# Sequence changes in a minibinder against a lysine-2,3-aminomutase C-terminal domain-containing protein

The target was a bacterial protein annotated as containing a lysine-2,3-aminomutase C-terminal domain. The site comprised its N-terminal stretch, an adjoining helix and a nearby strand, and the binder was a 67-residue miniprotein. All structures and outcomes described here were computed by structure prediction, and binding was never measured.

Target sequence: MPAVLPMRITDRLVAILKAHHPLYINTHFNHPLEITQEASMACMKLADAGIPLGCQTVLLKGVNDNAETMKRLMRALLRIRVKPYYLFQADLTRGTDHFRTTTATGIAIMRSLYGHISGMAVPTFALDAPGGKGKIPLTPQYIMEKGKNLVFENYQGAVCTYPEAGEGF

Starting binder: MLNTIEFYDKKGKLWKIPAKAVGGEYTPLDRESEDALEELIDVAKNSDDDEEVERAYMRLMRVVEKQ

Backbone model:
Amino acid sequence: MPAVLPMRITDRLVAILKAHHPLYINTHFNHPLEITQEASMACMKLADAGIPLGCQTVLLKGVNDNAETMKRLMRALLRIRVKPYYLFQADLTRGTDHFRTTTATGIAIMRSLYGHISGMAVPTFALDAPGGKGKIPLTPQYIMEKGKNLVFENYQGAVCTYPEAGEGF
Amino acid sequence: MLNTIEFYDKKGKLWKIPAKAVGGEYTPLDRESEDALEELIDVAKNSDDDEEVERAYMRLMRVVEKQ
């Protein structure tokens, strides 16, 4: 994955973007160490102009493939006014195999986020289906049973129920 | 790192302009590139003429590449 230096944001660029709402800026940050003072200032300058920023992160073995690093990243993004919106399983392109985790690793990381940090900081974990067939969410399963009652676990592992509204599946 | 500027044009098509095209790596956009970016965004949001939009896009790509 190409790593680039933070863009040097001119006042003219900000003025151009601000004049053409709605528009959005996508960012890439894969590790808290990439959120330098320069990157923070650039993101905040754009956010001060009312430009929403989101982040796509890639799950990378040996870089961010653990709960602690990922929590730090997601919280740090919120502090610089960047909404984490995707965490991607590494795709099958040549040259990325040694960074690829199991999808189970990603699901375990997602379980460490849901209910444990702000929902604003929680991205969608997704896989680009091979052959360009879409971004497919790989969501942790909390539902244990569906029927007259929905039976599920909460983020602490407690078994919970919710009565369905009288309609079959 | 900044990756793309994203917006919907007049016909509802999603545009993703890469950071390279907007000076996103090492140097800020020069004035000619800023002008081309401004034109593209304005034309894409306000014109029904697909050829006008394509010309603005091609202009932006040319001037950024020269920078």

Initially, the binder's first strand formed backbone hydrogen bonds with target Tyr24, Asn26 and His28, while its first helix lay against target Arg12, Ile16 and His20. Each mutant was built on the running best and compared with it. Below, residues belong to the binder unless assigned to the target.

## 1. A21V + E34D

Ala21, in the second strand, had no stable target contact. Glu34, in the first helix, hydrogen-bonded to target Thr10, formed a salt bridge with target Arg12 and touched target Ile16. The predicted effect was positive, and this mutant became the running best.

Val21 packed against target Ile9, while Asp34 retained only the salt bridge. The binder also shifted, with Leu2 replacing Met1 as the backbone partner of target His28. The added hydrophobic contact may have helped, but neither change was tested alone.

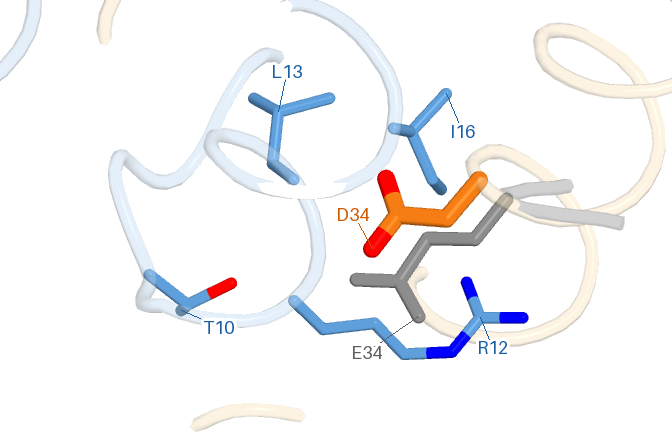
E34D beside target Thr10, Arg12, Leu13 and Ile16, with the old side chain in gray, the new one in orange and target residues in blue. The close-ups each come from a single predicted structure, whose polar contacts are dashed; the text follows the consensus of the predictions, so the two can differ.

## 2. I5V + D34Y + D42N

Ile5, in the first strand, packed against target Met7 and Leu23. Asp34 paired with target Arg12, and Asp42 grazed target His20. The combination was expected to reduce affinity sharply and was dropped.

Val5 kept its partners and added target Ile25, while Asn42 remained marginal. Tyr34 reached target Leu5, Leu13 and Ile16 and hydrogen-bonded to the backbone of target Pro6 and Arg8. These contacts may not have made up for the lost salt bridge.

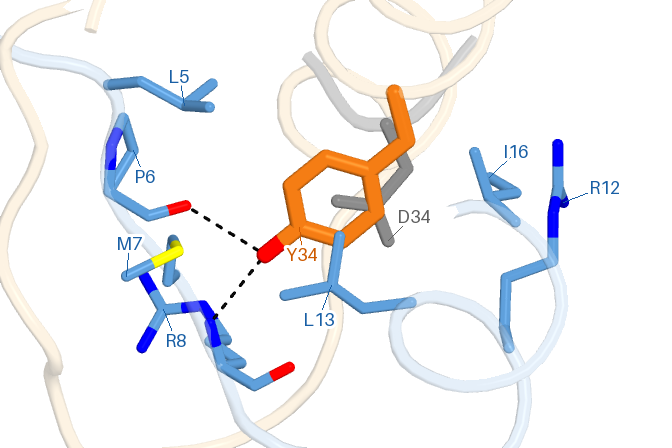
D34Y among target Leu5, Pro6, Arg8, Arg12, Leu13 and Ile16.

## 3. L37P + E38R + V64I

In the first helix, Leu37 touched target Leu5, and Glu38 paired with target Arg12 and contacted target Ile16. Val64, in the second helix, lay against target Ala3, Val4 and Leu5. The predicted effect was strongly negative.

The mutant could not be placed reliably on the target. Proline disrupts helices, and Arg38 would bring a positive charge toward target Arg12, so either could have been responsible.

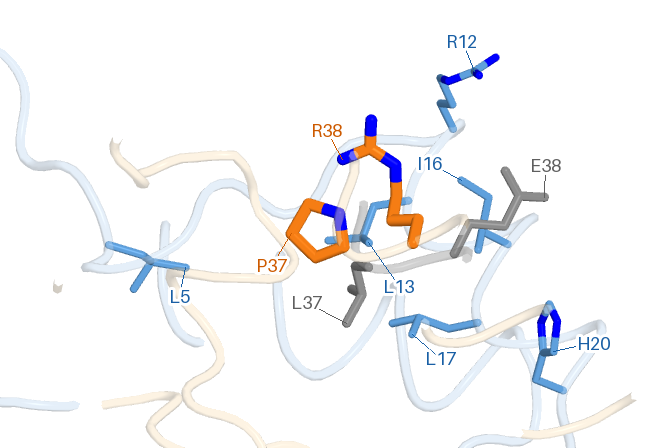
E38R and L37P near target Leu5, Arg12 and Ile16.

## 4. T4N + I5W + S33W

Thr4 shared backbone hydrogen bonding with target Asn26, Ile5 packed against target Met7 and Leu23, and Ser33 only brushed target Leu5. A large reduction in affinity was predicted.

No dependable binding arrangement emerged. The two tryptophans may have crowded the interface, although their effects could not be separated from that of Asn4.

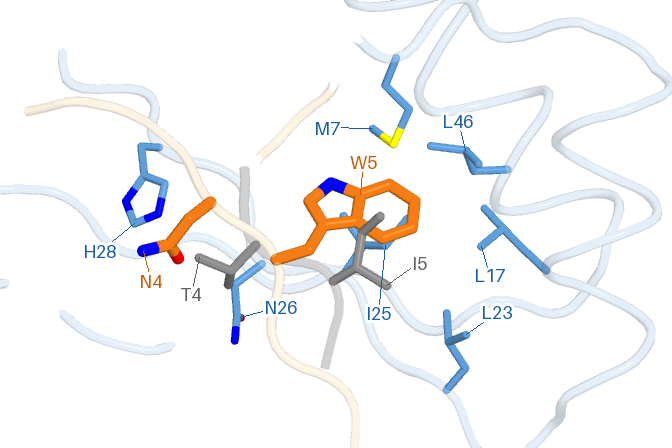
I5W and T4N, overlaid on the earlier design's position, near target Met7, Leu23, Ile25 and Asn26.

## 5. N3M

Asn3, in the first strand, rested against target Ile25. Its replacement was expected to enhance affinity, and the mutant became the running best.

Met3 contacted target Met7, Ile25 and Leu46, the group that Leu2 had touched in the starting design. Met1 also gained target Ala39 and Thr4 a hydrogen bond to target His28, although Glu38 lost its salt bridge. A flexible, nonpolar side chain probably suited this hydrophobic patch better than a short polar amide.

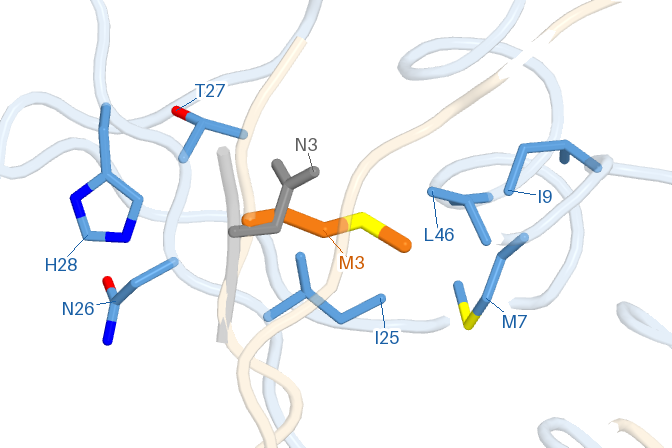
N3M facing target Met7, Ile25 and Leu46.

## 6. V64A

Val64 now touched target Ala3 and Leu5. Shortening it had essentially no predicted effect, and valine was kept.

Ala64 contacted only target Leu5, which Leu37 no longer reached. This packing from the second helix appeared to contribute little.

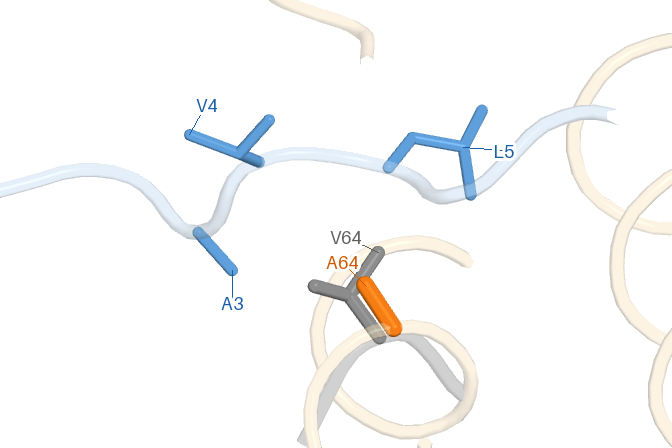
V64A beside target Ala3, Val4 and Leu5.

## 7. E6K

Glu6, in the first strand, hydrogen-bonded to target Asn26 and, backbone to backbone, to target Tyr24. Expected affinity was about the same after the charge reversal, which was not adopted.

Lys6 preserved the backbone pairing and packed against target Tyr24 but lost the bond to target Asn26. The backbone probably mattered more here than the charge.

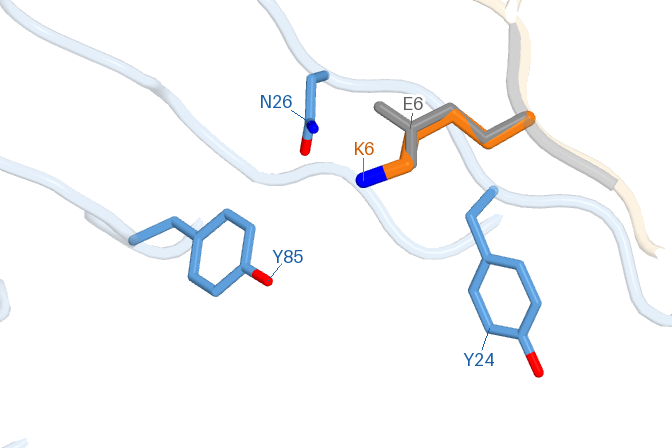
E6K near target Tyr24, Asn26 and Tyr85.

## 8. L2M

Leu2 lay against target His28 and paired with its backbone. The predicted effect was neutral, so leucine stayed.

Met2 maintained both interactions and also touched target Val4. The two similarly sized hydrophobic residues seemed interchangeable.

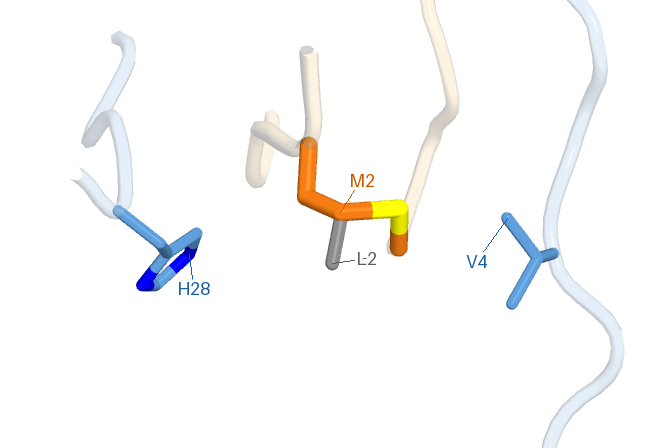
L2M with target Val4 and His28.

## 9. K20R + I41M

Lys20, in the second strand, made backbone hydrogen bonds with target Leu5 and Met7, and Ile41 packed against target His20. No appreciable difference in affinity was predicted, and the running best stood.

Arg20 kept the backbone bonds, and Met41 extended to target Leu17 as well. Elsewhere, Asp42 gained a hydrogen bond to target His20 while Lys45 lost one to target Pro22, so small gains and losses may have cancelled.

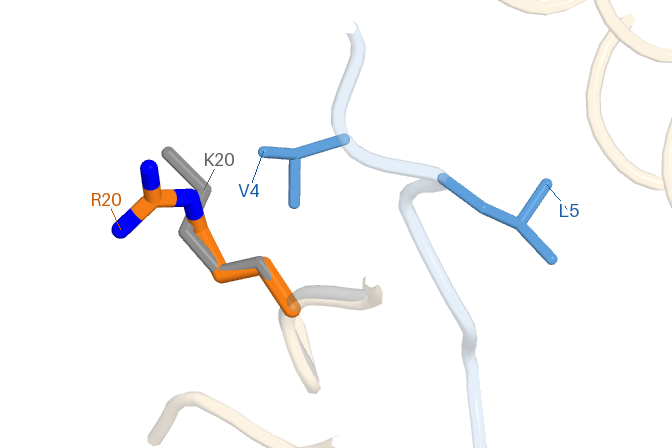
K20R alongside target Val4 and Leu5.

## 10. M3W + G24D

Met3 occupied the patch formed by target Met7, Ile25 and Leu46, and Gly24, in a loop, made a backbone hydrogen bond to target Arg8. The pair had a strongly negative predicted effect and was discarded.

Trp3 left target Leu46 and reached target Thr27, Phe29 and Cys43, while Asp24 added a salt bridge to target Arg8. However, Leu2 lost its hold on target His28, and Met1 lost target Cys43. The bulky ring may have displaced the start of the strand, or the loop may have needed glycine's flexibility.

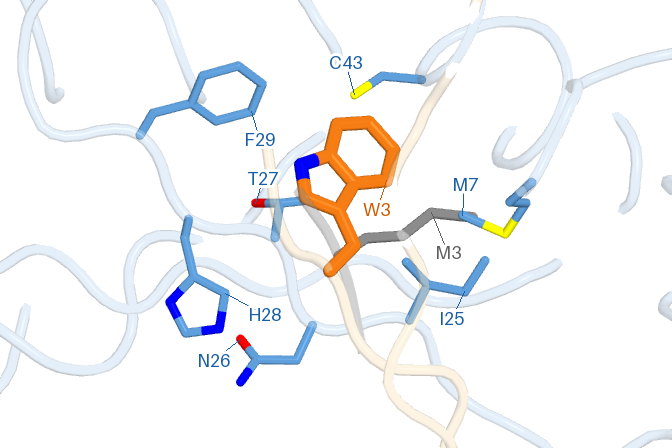
M3W among target Met7, Ile25, Thr27, Phe29 and Cys43.

## 11. K20R + V64A

Lys20 paired with the backbone of target Leu5 and Met7, and Val64 touched target Ala3 and Leu5. Together the changes were expected to leave affinity roughly unaltered, and neither was retained.

Arg20 again preserved the pairing, whereas Ala64 made only glancing contact. This agreed with the tolerance seen earlier at both positions.

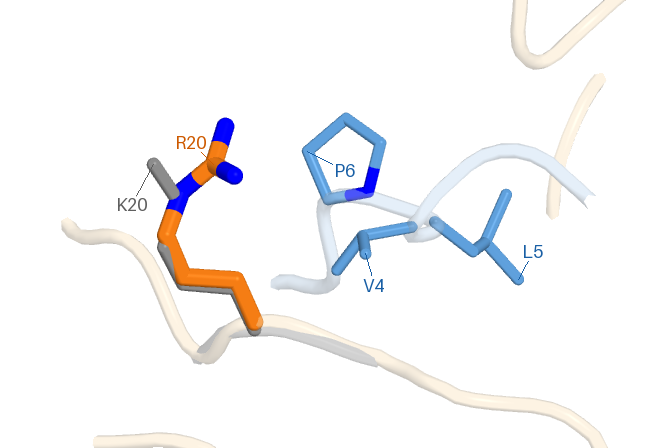
K20R next to target Val4, Leu5 and Pro6.

## 12. A19D

Ala19, in the second strand, packed against target Leu5 and Met7. This single change was expected to reduce affinity greatly and was rejected.

Asp19 had no persistent target contact, and the first strand's packing rearranged, with Met3 leaving target Met7 and Leu2 leaving target His28. A carboxylate was probably costly against these nonpolar side chains, and aspartate is also poorly suited to strands.

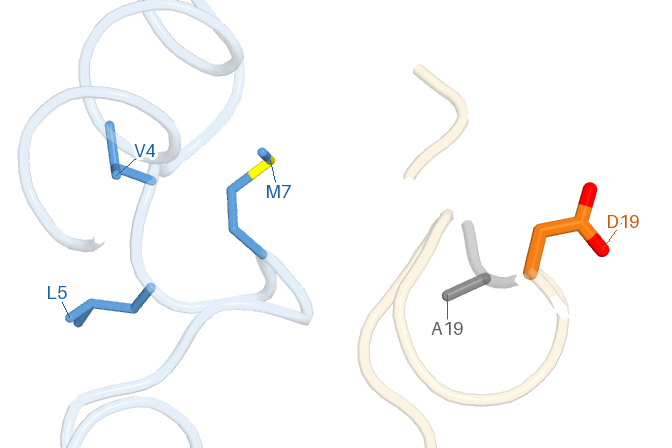
A19D near target Val4, Leu5 and Met7.

## 13. E6N + A19E

Glu6 bonded to target Tyr24 and Asn26, while Ala19 faced target Leu5 and Met7. The predicted effect was markedly negative, leaving the running best in place.

Asn6 maintained the backbone pairing with target Tyr24 and added a further hydrogen bond to it. Glu19 still touched both of alanine's partners, but Met3 again lost target Met7. Given the results for E6K and A19D, the charge at position 19 was the likelier cause.

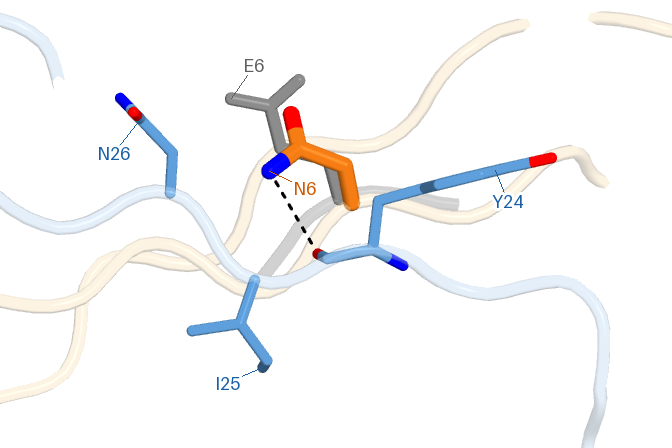
E6N beside target Tyr24, Ile25 and Asn26.

## 14. F7H + K45L + Q67L

Phe7 packed against target Leu23, Lys45 hydrogen-bonded to the backbone of target His20 and Pro22, and the terminal Gln67 touched target Pro6. The mutant was expected to reduce affinity substantially and was set aside.

His7 only skimmed target Pro22 and Leu23. Leu45 rested on target His20 without the hydrogen bonds, and Leu67 kept target Pro6. Weaker hydrophobic packing at position 7 and lost polar contacts at position 45 were both plausible causes.

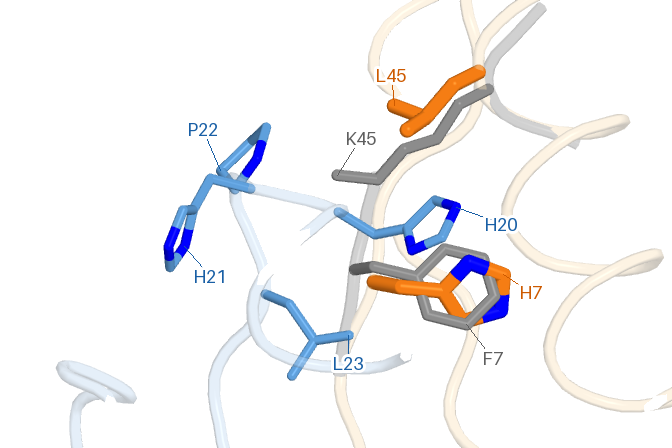
K45L and F7H around target His20, His21, Pro22 and Leu23.

## 15. E6L + R31Q

Glu6 bonded to target Tyr24 and Asn26, and Arg31, in the first helix, lay against the like-charged target Arg12. The predicted effect was negligible, and the changes were not carried forward.

Leu6 kept the backbone pairing and packed along target Tyr24, Ile25 and Asn26. Gln31 made no lasting contact, while Glu38 regained its salt bridge to target Arg12. Relieving the apparent repulsion thus brought no net benefit in this combination.

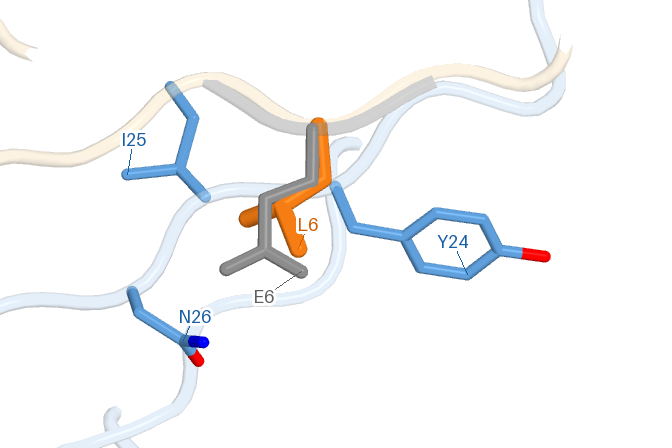
E6L along target Tyr24, Ile25 and Asn26.

## 16. F7W + E25D + D35W

Phe7 contacted target Leu23, Glu25 made a backbone hydrogen bond to target Arg8, and Asp35 formed a salt bridge with target Arg12. The predicted effect was negative, so the running best was retained.

Trp7 and Asp25 preserved their predecessors' contacts, but Trp35 scarcely reached target Arg12. The missing salt bridge was a likely contributor, though it was not tested separately.

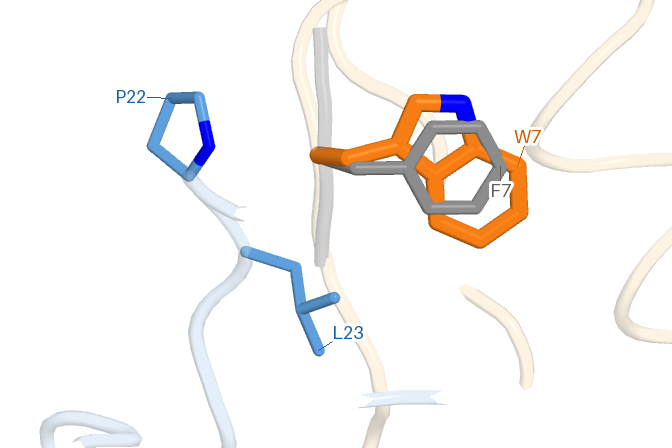
F7W near target Pro22 and Leu23.

## 17. V22Q

Val22, in the loop after the second strand, packed against target Pro6 and Arg8 and paired with the backbone of target Met7. Predicted affinity hardly moved, and valine was kept.

Gln22 lost the packing but held the backbone bond, suggesting that the bond was the more important interaction.

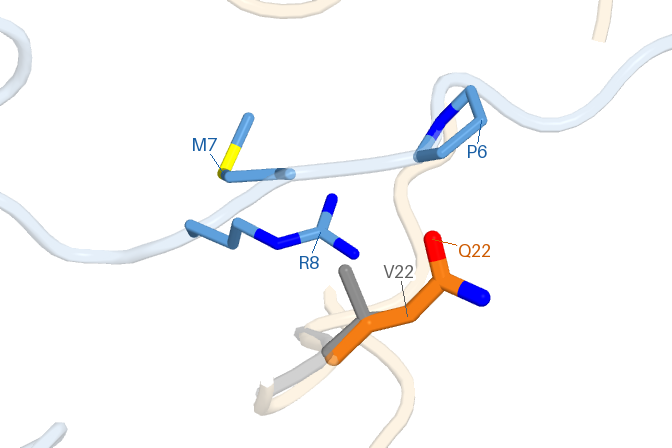
V22Q beside target Pro6, Met7 and Arg8.

## 18. A19V + D34E + L40F

Ala19 touched target Leu5 and Met7. Asp34 by now only brushed target Thr10, Arg12, Leu13 and Ile16, and Leu40 had no regular target contact. These changes were expected to enhance affinity and were adopted into the running best.

Val19 packed against target Met7. Glu34, the starting residue, recovered its hydrogen bond to target Thr10 and salt bridge to target Arg12, and also touched target Met7. Phe40 stayed off the interface. Glutamate's longer reach and valine's preference for strands may both have helped. Because the opposite change at position 34 had also been part of a predicted gain, glutamate could not be credited alone.

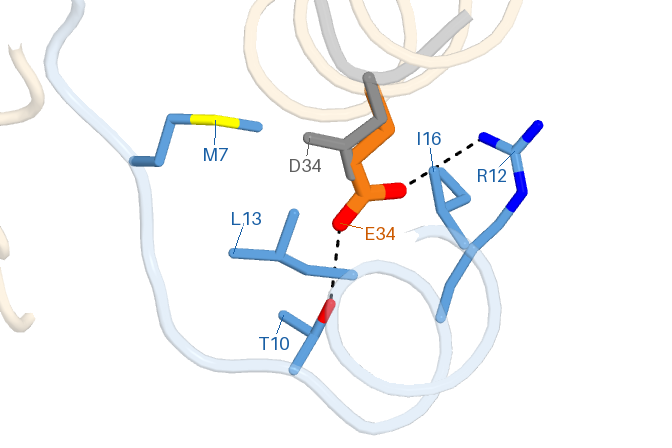
D34E with target Met7, Thr10, Arg12, Leu13 and Ile16.

## 19. V21A + V22A + V64L

Val21 packed against target Ile9. Val22 contacted target Pro6, Met7 and Arg8, including the backbone bond to target Met7, and Val64 touched target Ala3 and Leu5. The predicted effect was heavily negative, and the mutant was abandoned.

None of the new residues held a target contact, and Pro18, Gly23 and Tyr26 also lost interactions. Since positions 22 and 64 had each tolerated a change, the loss of Val21, or of both adjacent valines, may have released the target's N-terminal stretch.

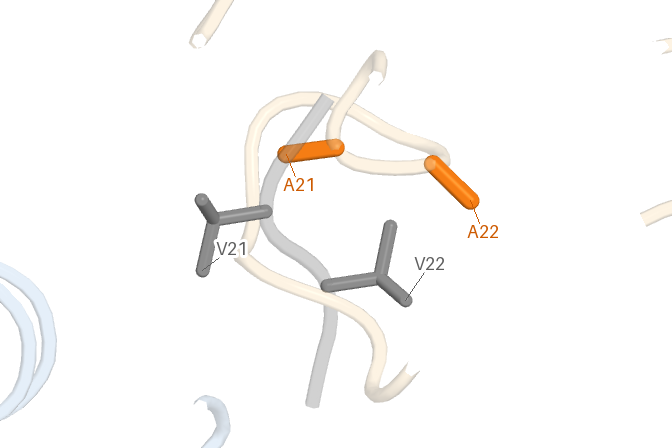
V22A and V21A, with the earlier binder overlaid on the new position and no target residue near enough to draw.

## Final design and what the target favors

The best design overall was mutant 18, which differed from the start by N3M + A19V + A21V + L40F. It had a confidently modelled interface and was expected to enhance affinity greatly relative to the starting binder.

Final binder: MLMTIEFYDKKGKLWKIPVKVVGGEYTPLDRESEDALEEFIDVAKNSDDDEEVERAYMRLMRVVEKQ

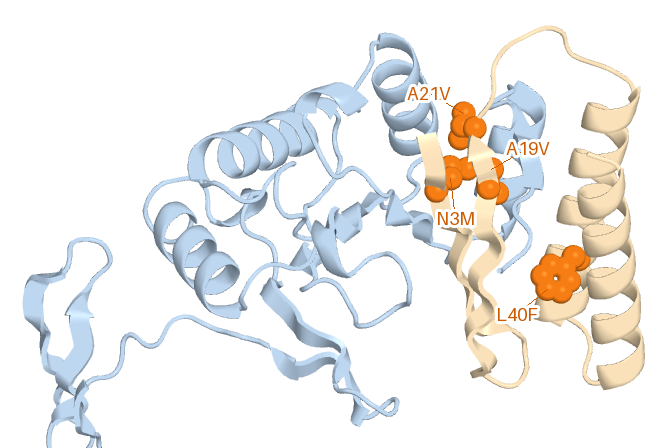
The final complex, with the target in pale blue, the binder in pale orange and side chains that differ from the start as orange spheres.

The predictions favored a binder that paired its backbone with two target segments: positions 2, 4 and 6 with target His28, Asn26 and Tyr24, and positions 18, 20 and 22 with target Leu5 and Met7. Positions 2, 6, 20 and 22 accepted other side chains while that pairing survived, and position 64 tolerated alanine.

Neighboring positions favored nonpolar residues of suitable size: methionine at 3 against target Ile25 and Leu46, alanine or valine at 19 against target Met7, and probably valine at 21 against target Ile9. Of these, only Met3 was shown to be a predicted gain on its own. Combined changes also pointed, less firmly, to acidic residues at 34, 35 and 38 around target Arg12, a hydrophobic ring at 7 against target Leu23, and Lys45 near the backbone of target His20 and Pro22.

The clearest feature to avoid was a negative charge at position 19. Tryptophan at 3 or 5, proline in the first helix and replacement of the acids facing target Arg12 with aromatic or basic residues also accompanied predicted losses, though always alongside other changes.